The target is the HTH LytTR-type domain-containing protein from Ligilactobacillus.

Target sequence: MKYQFKADSGVNETNVLITAQTKNHEVDEIERALEKIQEGSQIITINVHQAVYRIHFNEIIFVDVWGDYTTIHLLERNFKIHQPLHKIEEQLQDDRFVRGSRSLILNLDFVEKFRSSFSGTYLVEMANHQKVAISRRYWKKVKERVFQK

Starting minibinder sequence: GKEERKEAINIIFLKLKNKFQDALDDVDDRIEETGLEADKILKKILEKGLRAMEDFFKELLSQ

Modelled complex:
């Protein structure tokens, strides 16, 4: 097996191309290794009390801050932690996540409704039936991300 | 009903928090542009106000 790296400033993400005469056992092994790398790159690890939790990106609906606590909201539960939002944001490096305010990161895959309000507050309803508010500073980017898909 | 009351309170909370955060964003811009000490003090006041408001609504929503 041979491999090489080529830098290409025109790509937005790492691409892997496997060239072989047939899809053989060696190719299958490489694909499985790549799948494991992708699985690990789509997980965050958090500490809650004395336990460590590994949370898949596809389980996270939104992350918000309330006082000193950052809460990671999943469909049937949430995790309340003492990590600042920017540390969680650094771990959530994936196009599905967008900053919605100083205190909010939302997963675009779980957005169900956009609402306007009379006071200029942009409310978004998430899949767990909870509402989040998008601040004016971030609204343009959130709207662009939802409608460019 | 109790569920309707909680929803109304949560919407009020989201709107108020949003107003604090918009004000904080504007103050941060002024601090970056001018560096005025008065704006740095205002930022601290807004942060404390937001924290107090969050604590109040957290208790209100827990009833």
């Amino acid at each position: 097996m041979k491999y090489q790296f080529k830098a290409d400033s025109g790509v937005n993400e790492t691409n892997v191309l496997i060239t072989a005469q047939t899809k053989n056992h060696e190719v299958d092994e490489i694909e499985r290794a790549l799948e494991k790398i992708q699985e690990g790159s789509q997980i965050i690890t958090i500490n809650v009390h004395q336990a460590v939790y590994r949370i898949h990106f596809n389980e996270i609906i939104f992350v918000d801050v309330w006082g000193d606590y950052t809460t990671i909201h999943l469909l049937e539960r949430n995790f309340k932690i003492h990590q600042p939002l920017h540390k969680i944001e650094e771990q959530l490096q994936d196009d599905r996540f967008v900053r919605g305010s100083r205190s909010l990161i939302l997963n675009l895959d779980f957005v169900e409704k956009f609402r306007s309000s009379f006071s200029g507050t942009y409310l978004v309803e998430m899949a767990n039936h909870q509402k989040v508010a998008i601040s004016r500073r971030y609204w343009k980017k959130v709207k662009e991300r939802v409608f460019q898909k | 009903g109790k569920e309707e009351r909680k929803e109304a309170i949560n919407i009020i909370f989201l709107k108020l928090k949003n107003k604090f955060q918009d004000a904080l964003d504007d103050v941060d811009d002024r601090i970056e542009e001018t560096g005025l000490e008065a704006d740095k003090i205002l930022k601290k006041i807004l942060e404390k106000g937001l924290r107090a408001m969050e604590d109040f609504f957290k208790e209100l929503l827990s009833q």

Every structure and outcome described here was computed by a structure prediction model, and no binding was measured.

Trial 1 made the changes L14K/N18V/R51Y, and predicted binding was greatly reduced. On the binder's first helix, Leu14 had rested against the target's Leu123, Lys131 and Ala133, whereas lysine only hydrogen-bonded to the Lys131 backbone. Val18 stayed beside the target's Ser135. On the second helix, Tyr51 lost the salt bridge that arginine had made with the target's Asp68. Giving up either the nonpolar contact or the charge pair could have been costly. The starting sequence remained the working design.

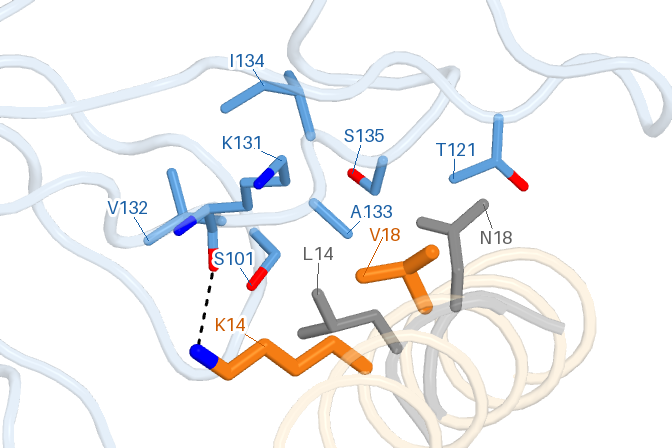
N18V and L14K near the target's Thr121, Lys131, Ala133 and Ser135, with old side chains gray, new ones orange and target residues blue. Throughout, dashed lines are the polar contacts of just the one model drawn; only those that persist from model to model count as bonds in the text.

Trial 2, Q21D/L24I, came out behind in the prediction. The binder's Gln21 had hydrogen-bonded to the target's Ser101 and Ser103, but the shorter aspartate bonded only to Ser103 here. Ile24 lay against the target's Arg102 as leucine had, while the binder's Asp22 lost its bond to the target's Arg136 backbone. The thinner hydrogen bonding may have mattered, though neither change could be blamed individually.

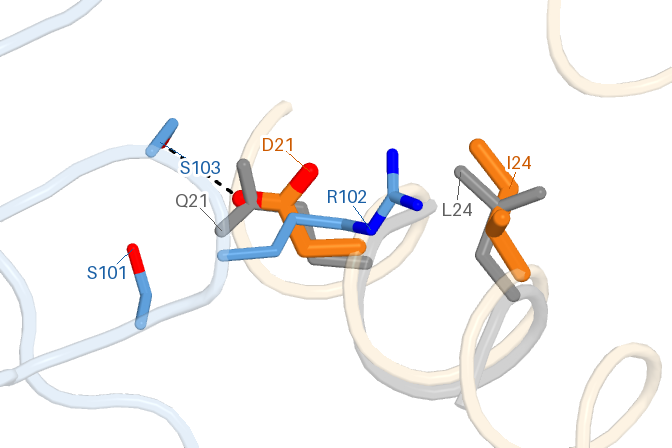
Q21D and L24I beside the target's Ser101, Arg102 and Ser103.

The pair L24P/E54I, in trial 3, was predicted to be very harmful. The model could not place this binder reliably, so only the old contacts offered clues. Proline lacks the backbone hydrogen that a helix needs and may have distorted the first helix opposite the target's Arg102. Isoleucine, meanwhile, could not replace the hydrogen bond from the binder's Glu54 side chain to the target's Gly67 backbone.

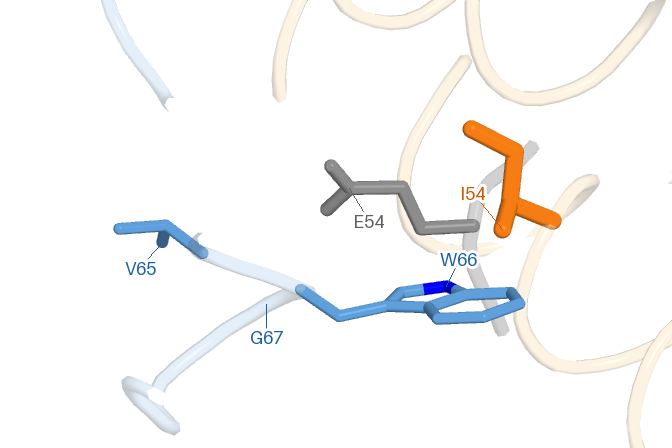
E54I laid onto the earlier design's pose, near the target's Val65, Trp66 and Gly67.

With K15E/L24M/R51G in trial 4, predicted binding was reduced. The binder's Lys15 had leaned on the target's Thr121, and glutamate instead formed hydrogen bonds with Ser117 and Ser119. Met24 kept the contact with the target's Arg102. Glycine at binder position 51 gave up the salt bridge to the target's Asp68 and also tends to loosen a helix, which may have outweighed the new bonds.

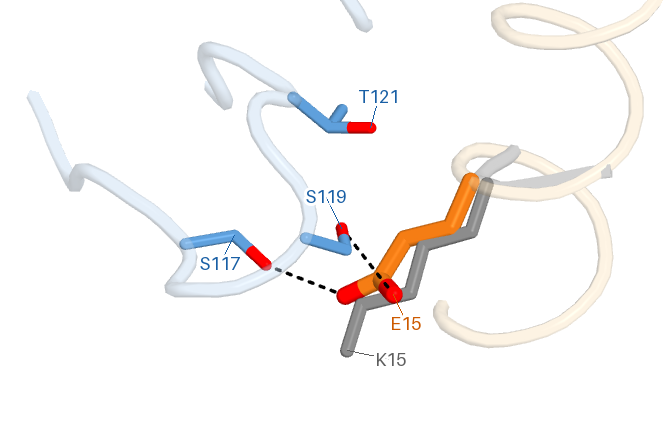
K15E with the target's Ser117, Ser119 and Thr121.

In trial 5, K17H/K19I fell far behind in the prediction. The binder's Lys17 had donated a hydrogen bond to the backbone of the target's Val65, while histidine only grazed Ser103. Ile19 lost what had been a marginal contact with the target's Ser119. The likelier cost was at position 17, since a long, flexible lysine can carry its amine to a backbone oxygen that a shorter ring may not reach.

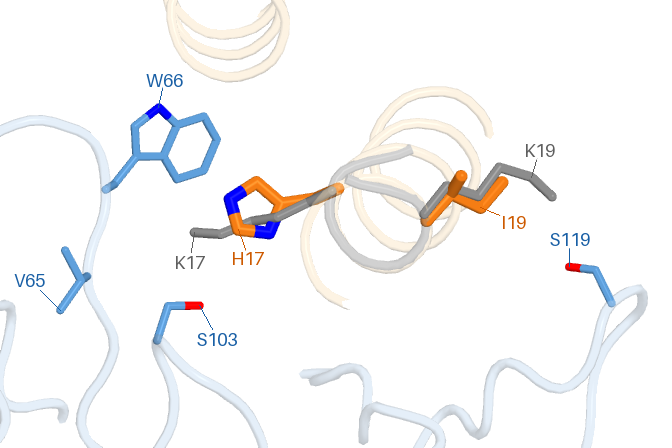
K17H and K19I near the target's Val65, Trp66, Ser103 and Ser119.

Predicted binding dropped sharply with K17L/D25S in trial 6, and no dependable binding arrangement emerged. Leucine had no amine to offer the target's Val65 backbone. The binder's Asp25 had sat between the target's Arg102 and Arg137, forming a salt bridge with the former, and a neutral serine could not supply that attraction.

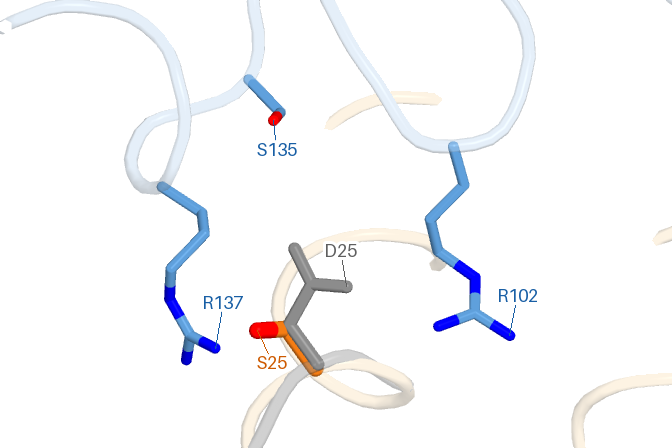
D25S laid onto the earlier design's pose, near the target's Arg102, Ser135 and Arg137.

Trial 7 combined K15A/K17E/D25E and was predicted to be severely harmful, again leaving the binder's placement uncertain. Alanine shortened the side chain that had met the target's Thr121, and Glu25 preserved the negative charge facing Arg102. The most drastic change was at binder position 17, where a hydrogen-bond donor became an acid, a poor partner for the backbone oxygen of the target's Val65.

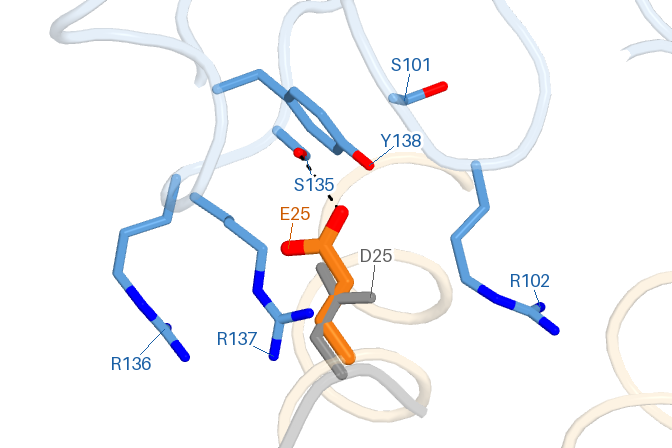
D25E among the target's Arg102, Ser135, Arg137 and Tyr138.

N18A/E54R came out behind in the prediction for trial 8. The binder's Asn18 had fitted against the target's Thr121 and Ser135, and alanine only brushed Thr121 and Ala133. Arg54 still lay along the target's Trp66 and Gly67 but lost glutamate's hydrogen bonds to both. The binder's Lys17 also let go of the target's Val65, so a general loosening along this stretch of target backbone was a plausible cause.

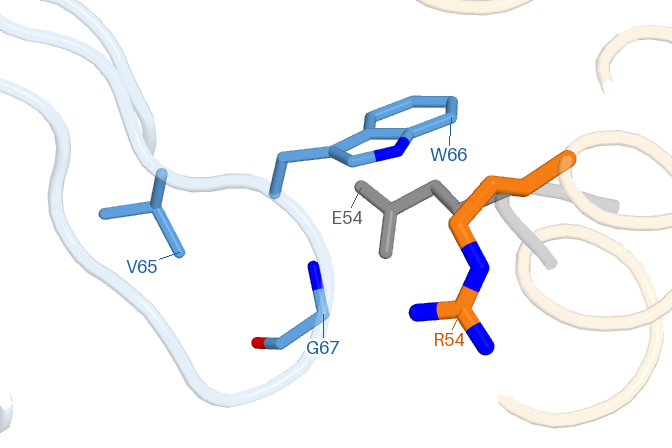
E54R beside the target's Val65, Trp66 and Gly67.

Trial 9 introduced K17S/D28N, which greatly reduced predicted binding and left the model unsure of the complex. Serine was probably too short to inherit the bond from the binder's Lys17 to the target's Val65. Asparagine kept the shape of the binder's Asp28 but not the charge behind its salt bridge with the target's Arg102.

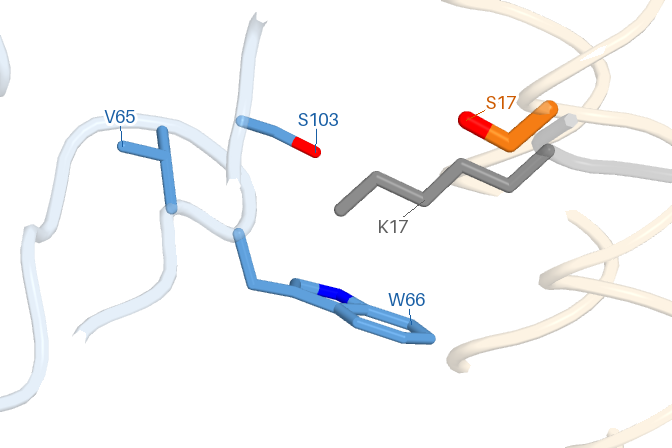
K17S near the target's Val65, Trp66 and Ser103.

In trial 10, K15I/A38S improved predicted binding and became the working design. Ile15 rested on the target's Thr121 as lysine had, and binder position 38, on the second helix, stayed clear of the target. A compact nonpolar side chain may have suited the threonine's methyl group better than a mobile, charged one. However, the contacts changed too little to explain the gain or assign it to either change.

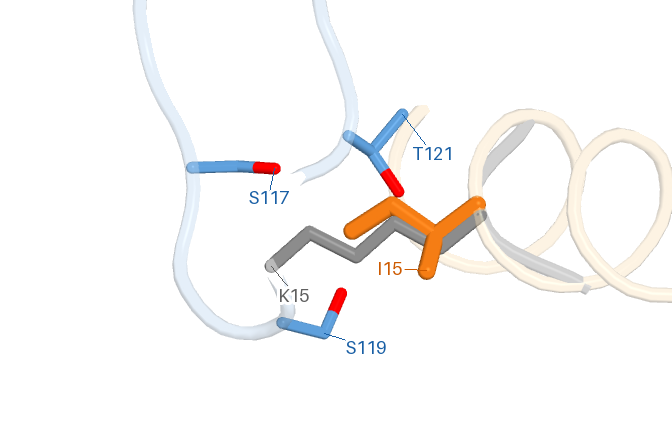
K15I with the target's Ser117, Ser119 and Thr121.

Built on that design, L14Y/K17H/D28Y in trial 11 landed far behind in the prediction, with no trustworthy placement. Tyrosine may have been too bulky where the binder's Leu14 had met the target's Leu123 and Lys131. The other changes removed the amine that bonded to the target's Val65 and an acid that paired with its Arg102.

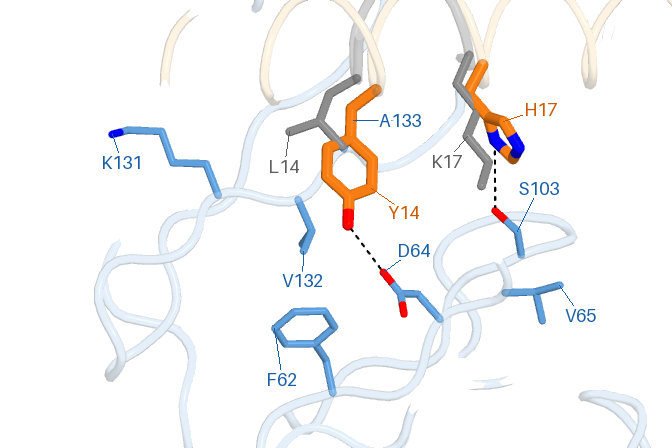
L14Y and K17H near the target's Val65, Ser103, Lys131 and Ala133.

Trial 12, E7D/E54L, was predicted to be strongly harmful. The binder's Asp7 kept the salt bridge to the target's Lys131. Leu54, however, made only glancing contact with the target's Trp66 and Gly67, and glutamate's hydrogen bonds were gone. Together with the isoleucine and arginine variants, this suggested that position 54 needed a side chain able to accept a hydrogen bond from the target's backbone.

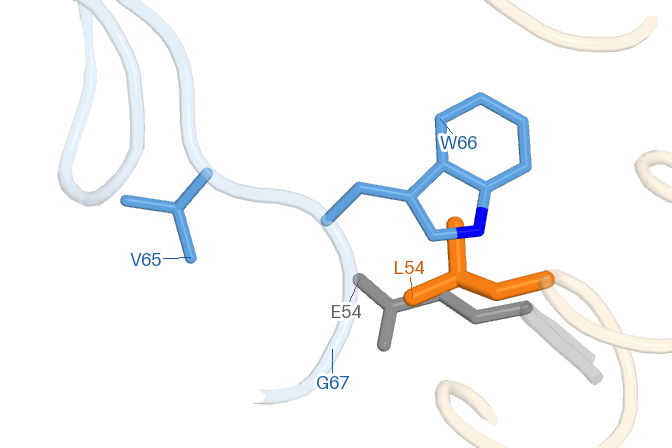
E54L beside the target's Val65, Trp66 and Gly67.

Predicted binding was much reduced by D25Q/R51L in trial 13. The binder's Gln25 held the target's Arg102 by a hydrogen bond in place of a salt bridge, and Leu51 touched Gly67 but could not pair with Asp68. The binder's Gln21 and Asp22 also lost their bonds to the target's Ser101 and Arg136, respectively. Neutral side chains appeared to be weak substitutes at these charged sites.

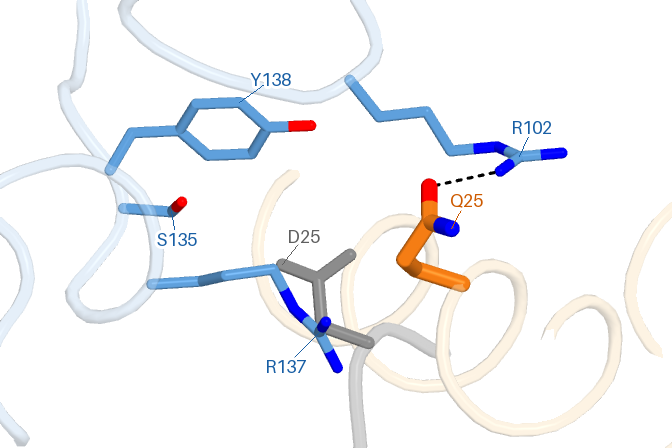
D25Q among the target's Arg102, Ser135, Arg137 and Tyr138.

N10F/F13A, in trial 14, came out ahead in the prediction and was carried forward. The binder's Asn10 had made no lasting target contact, but phenylalanine there, about a helical turn from the old Phe13, reached the target's Trp66. Ala13 still touched that tryptophan, and the binder's Leu14 and Lys17 now joined it, although Lys58 lost contact. Moving the ring may have let the first helix settle more closely around Trp66, but the changes were only assessed as a pair.

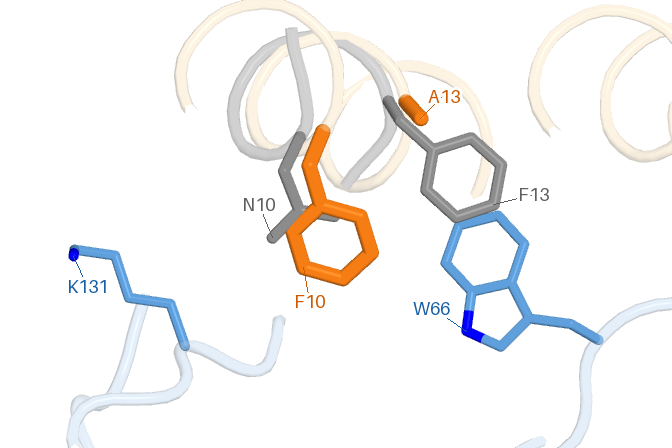
F13A and N10F with the target's Trp66 and Lys131.

Trial 15 applied N18T/D25T/D28E to the new working design, and predicted binding was reduced. The binder's Thr18 kept asparagine's hydrogen bond to the target's Thr121 but lost the one to the Ser135 backbone. Glu28 preserved the salt bridge with the target's Arg102, whereas Thr25 offered that arginine only a hydrogen bond. Loss of charge at binder position 25 was again a plausible cost.

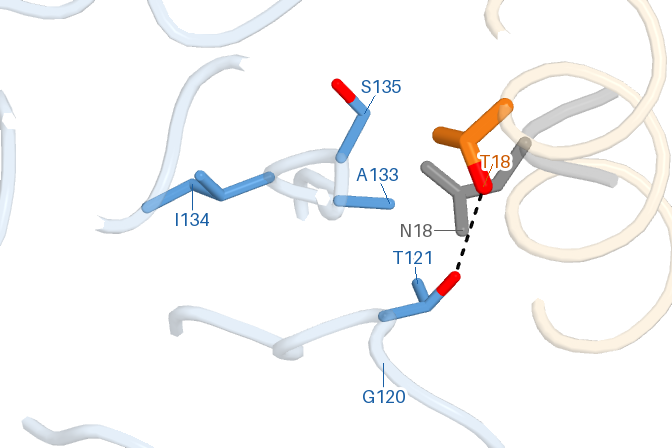
N18T near the target's Thr121, Ala133 and Ser135.

The set N18A/Q21D/E33A in trial 16 was predicted to be helpful and became the working design. The binder's Ala18 gave up asparagine's hydrogen bonds and simply sat against the target's Ser135. Asp21 now bonded to both Ser101 and Ser103 of the target, placing a negative charge beside Arg102, while binder position 33 stayed out of contact. The binder's Asp22 gained bonds to the target's Ser135 and the Arg137 backbone, perhaps because alanine left it more room. N18A and Q21D had each appeared in a set that came out behind, so their value seemed to depend on the accompanying residues.

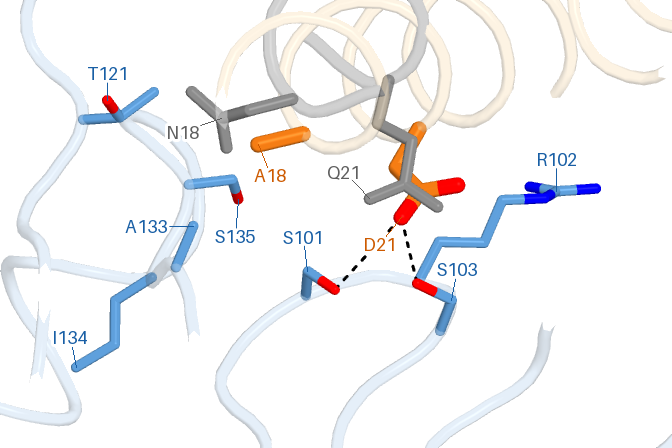
Q21D and N18A near the target's Ser101, Arg102, Ser103, Thr121 and Ser135.

In trial 17, A18N/D22Y cut predicted binding steeply, and the model found no convincing fit. Asparagine at binder position 18 had been accommodated in earlier designs, which put more suspicion on the tyrosine. The binder's Asp22 had bonded to the target's Ser135 and the backbone of Arg136 and Arg137, a snug polar site unlikely to take a large ring.

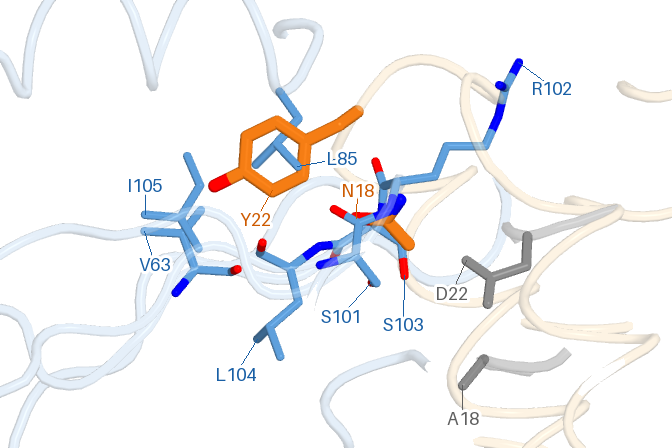
D22Y and A18N laid onto the earlier design's pose, with the target's Ser101, Arg102, Ser103 and Leu104.

K17L/D26W finished well behind in the prediction in trial 18. The binder's Leu17 still touched the target's Trp66 but lost the bond to Val65, and Trp26 found no stable partner where aspartate had paired with Arg137. The binder's Asp21 also traded its bonds to the target's Ser101 and Ser103 for others nearby, suggesting that the helix had shifted.

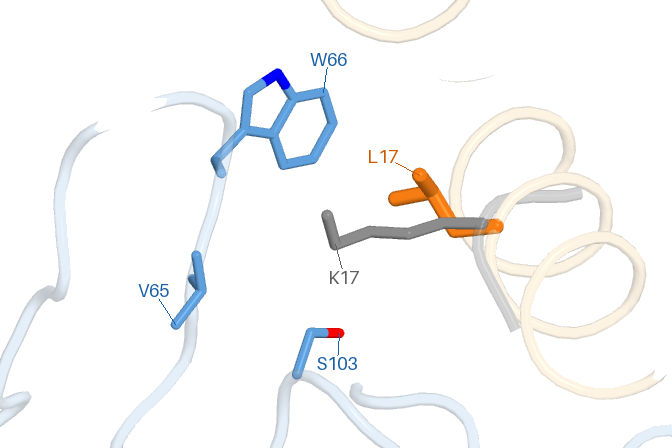
K17L near the target's Val65, Trp66 and Ser103.

With D21E/D25E in trial 19, predicted binding was essentially unchanged, and the working design was retained. The binder's Glu21 kept the bonds to the target's Ser101 and Ser103. Glu25 kept the salt bridges to the target's Arg102 and Arg137 and the hydrogen bond to Tyr138. Both sites evidently tolerated a longer acid, which also made D25E an unlikely culprit in trial 7.

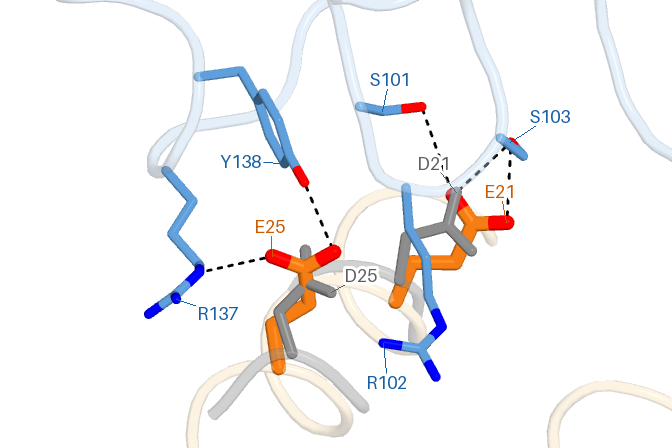
D25E and D21E with the target's Ser101, Arg102, Ser103, Arg137 and Tyr138.

The best design overall came from trial 16 and carried N10F/F13A/K15I/N18A/Q21D/E33A/A38S. Its predicted binding was greatly improved over the start, and its interface was modelled with confidence.

Final sequence: GKEERKEAIFIIALILKAKFDDALDDVDDRIEATGLESDKILKKILEKGLRAMEDFFKELLSQ

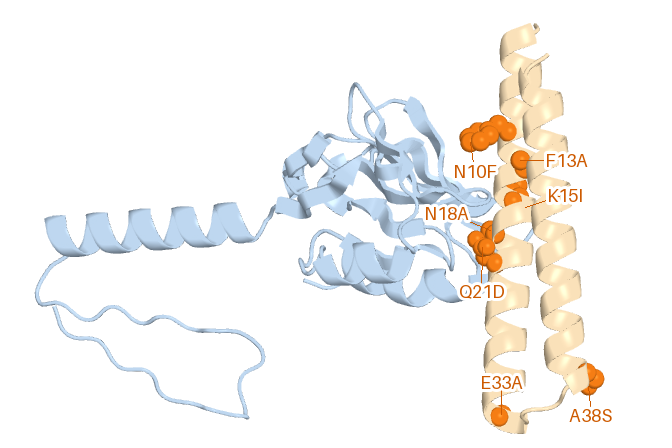
The whole final complex, with the target pale blue, the binder pale orange and side chains that differ from the start as orange spheres.

For this target, the predictions favored a first helix that presented acids to Arg102 and Arg137. Binder positions 25, 26, 28 and 29 supplied the salt bridges, Asp21 bonded to the target's Ser101 and Ser103, and Asp22 fitted against Ser135 and the adjoining backbone. Aspartate or glutamate served at positions 21 and 25, with Leu24 lying alongside the target's Arg102.

Earlier in that helix, the favored binder had a small Ala18 against the target's Ser135 and nonpolar Ile11, Leu14 and Ile15 against the patch formed by Phe118, Leu123, Lys131 and Val132. The binder's Glu7 paired with the target's Lys131. Phe10 with Ala13 was also favored, although their contacts with the target's Trp66 did not persist in the final model. The target's stretch from Val65 to Asp68 called for specific polar partners: the binder's Lys17 for the Val65 backbone, Glu54 for the Gly67 backbone and Arg51 for Asp68.

Every variant that replaced the binder's Lys17, Arg51 or Glu54 came out behind in the prediction, as did every one that neutralized an acid facing the target's arginines. The predictions also argued against proline within the first helix, lysine or tyrosine at position 14, and a bulky ring at position 22. Because changes were always made in groups, these preferences were firmest where different combinations pointed the same way.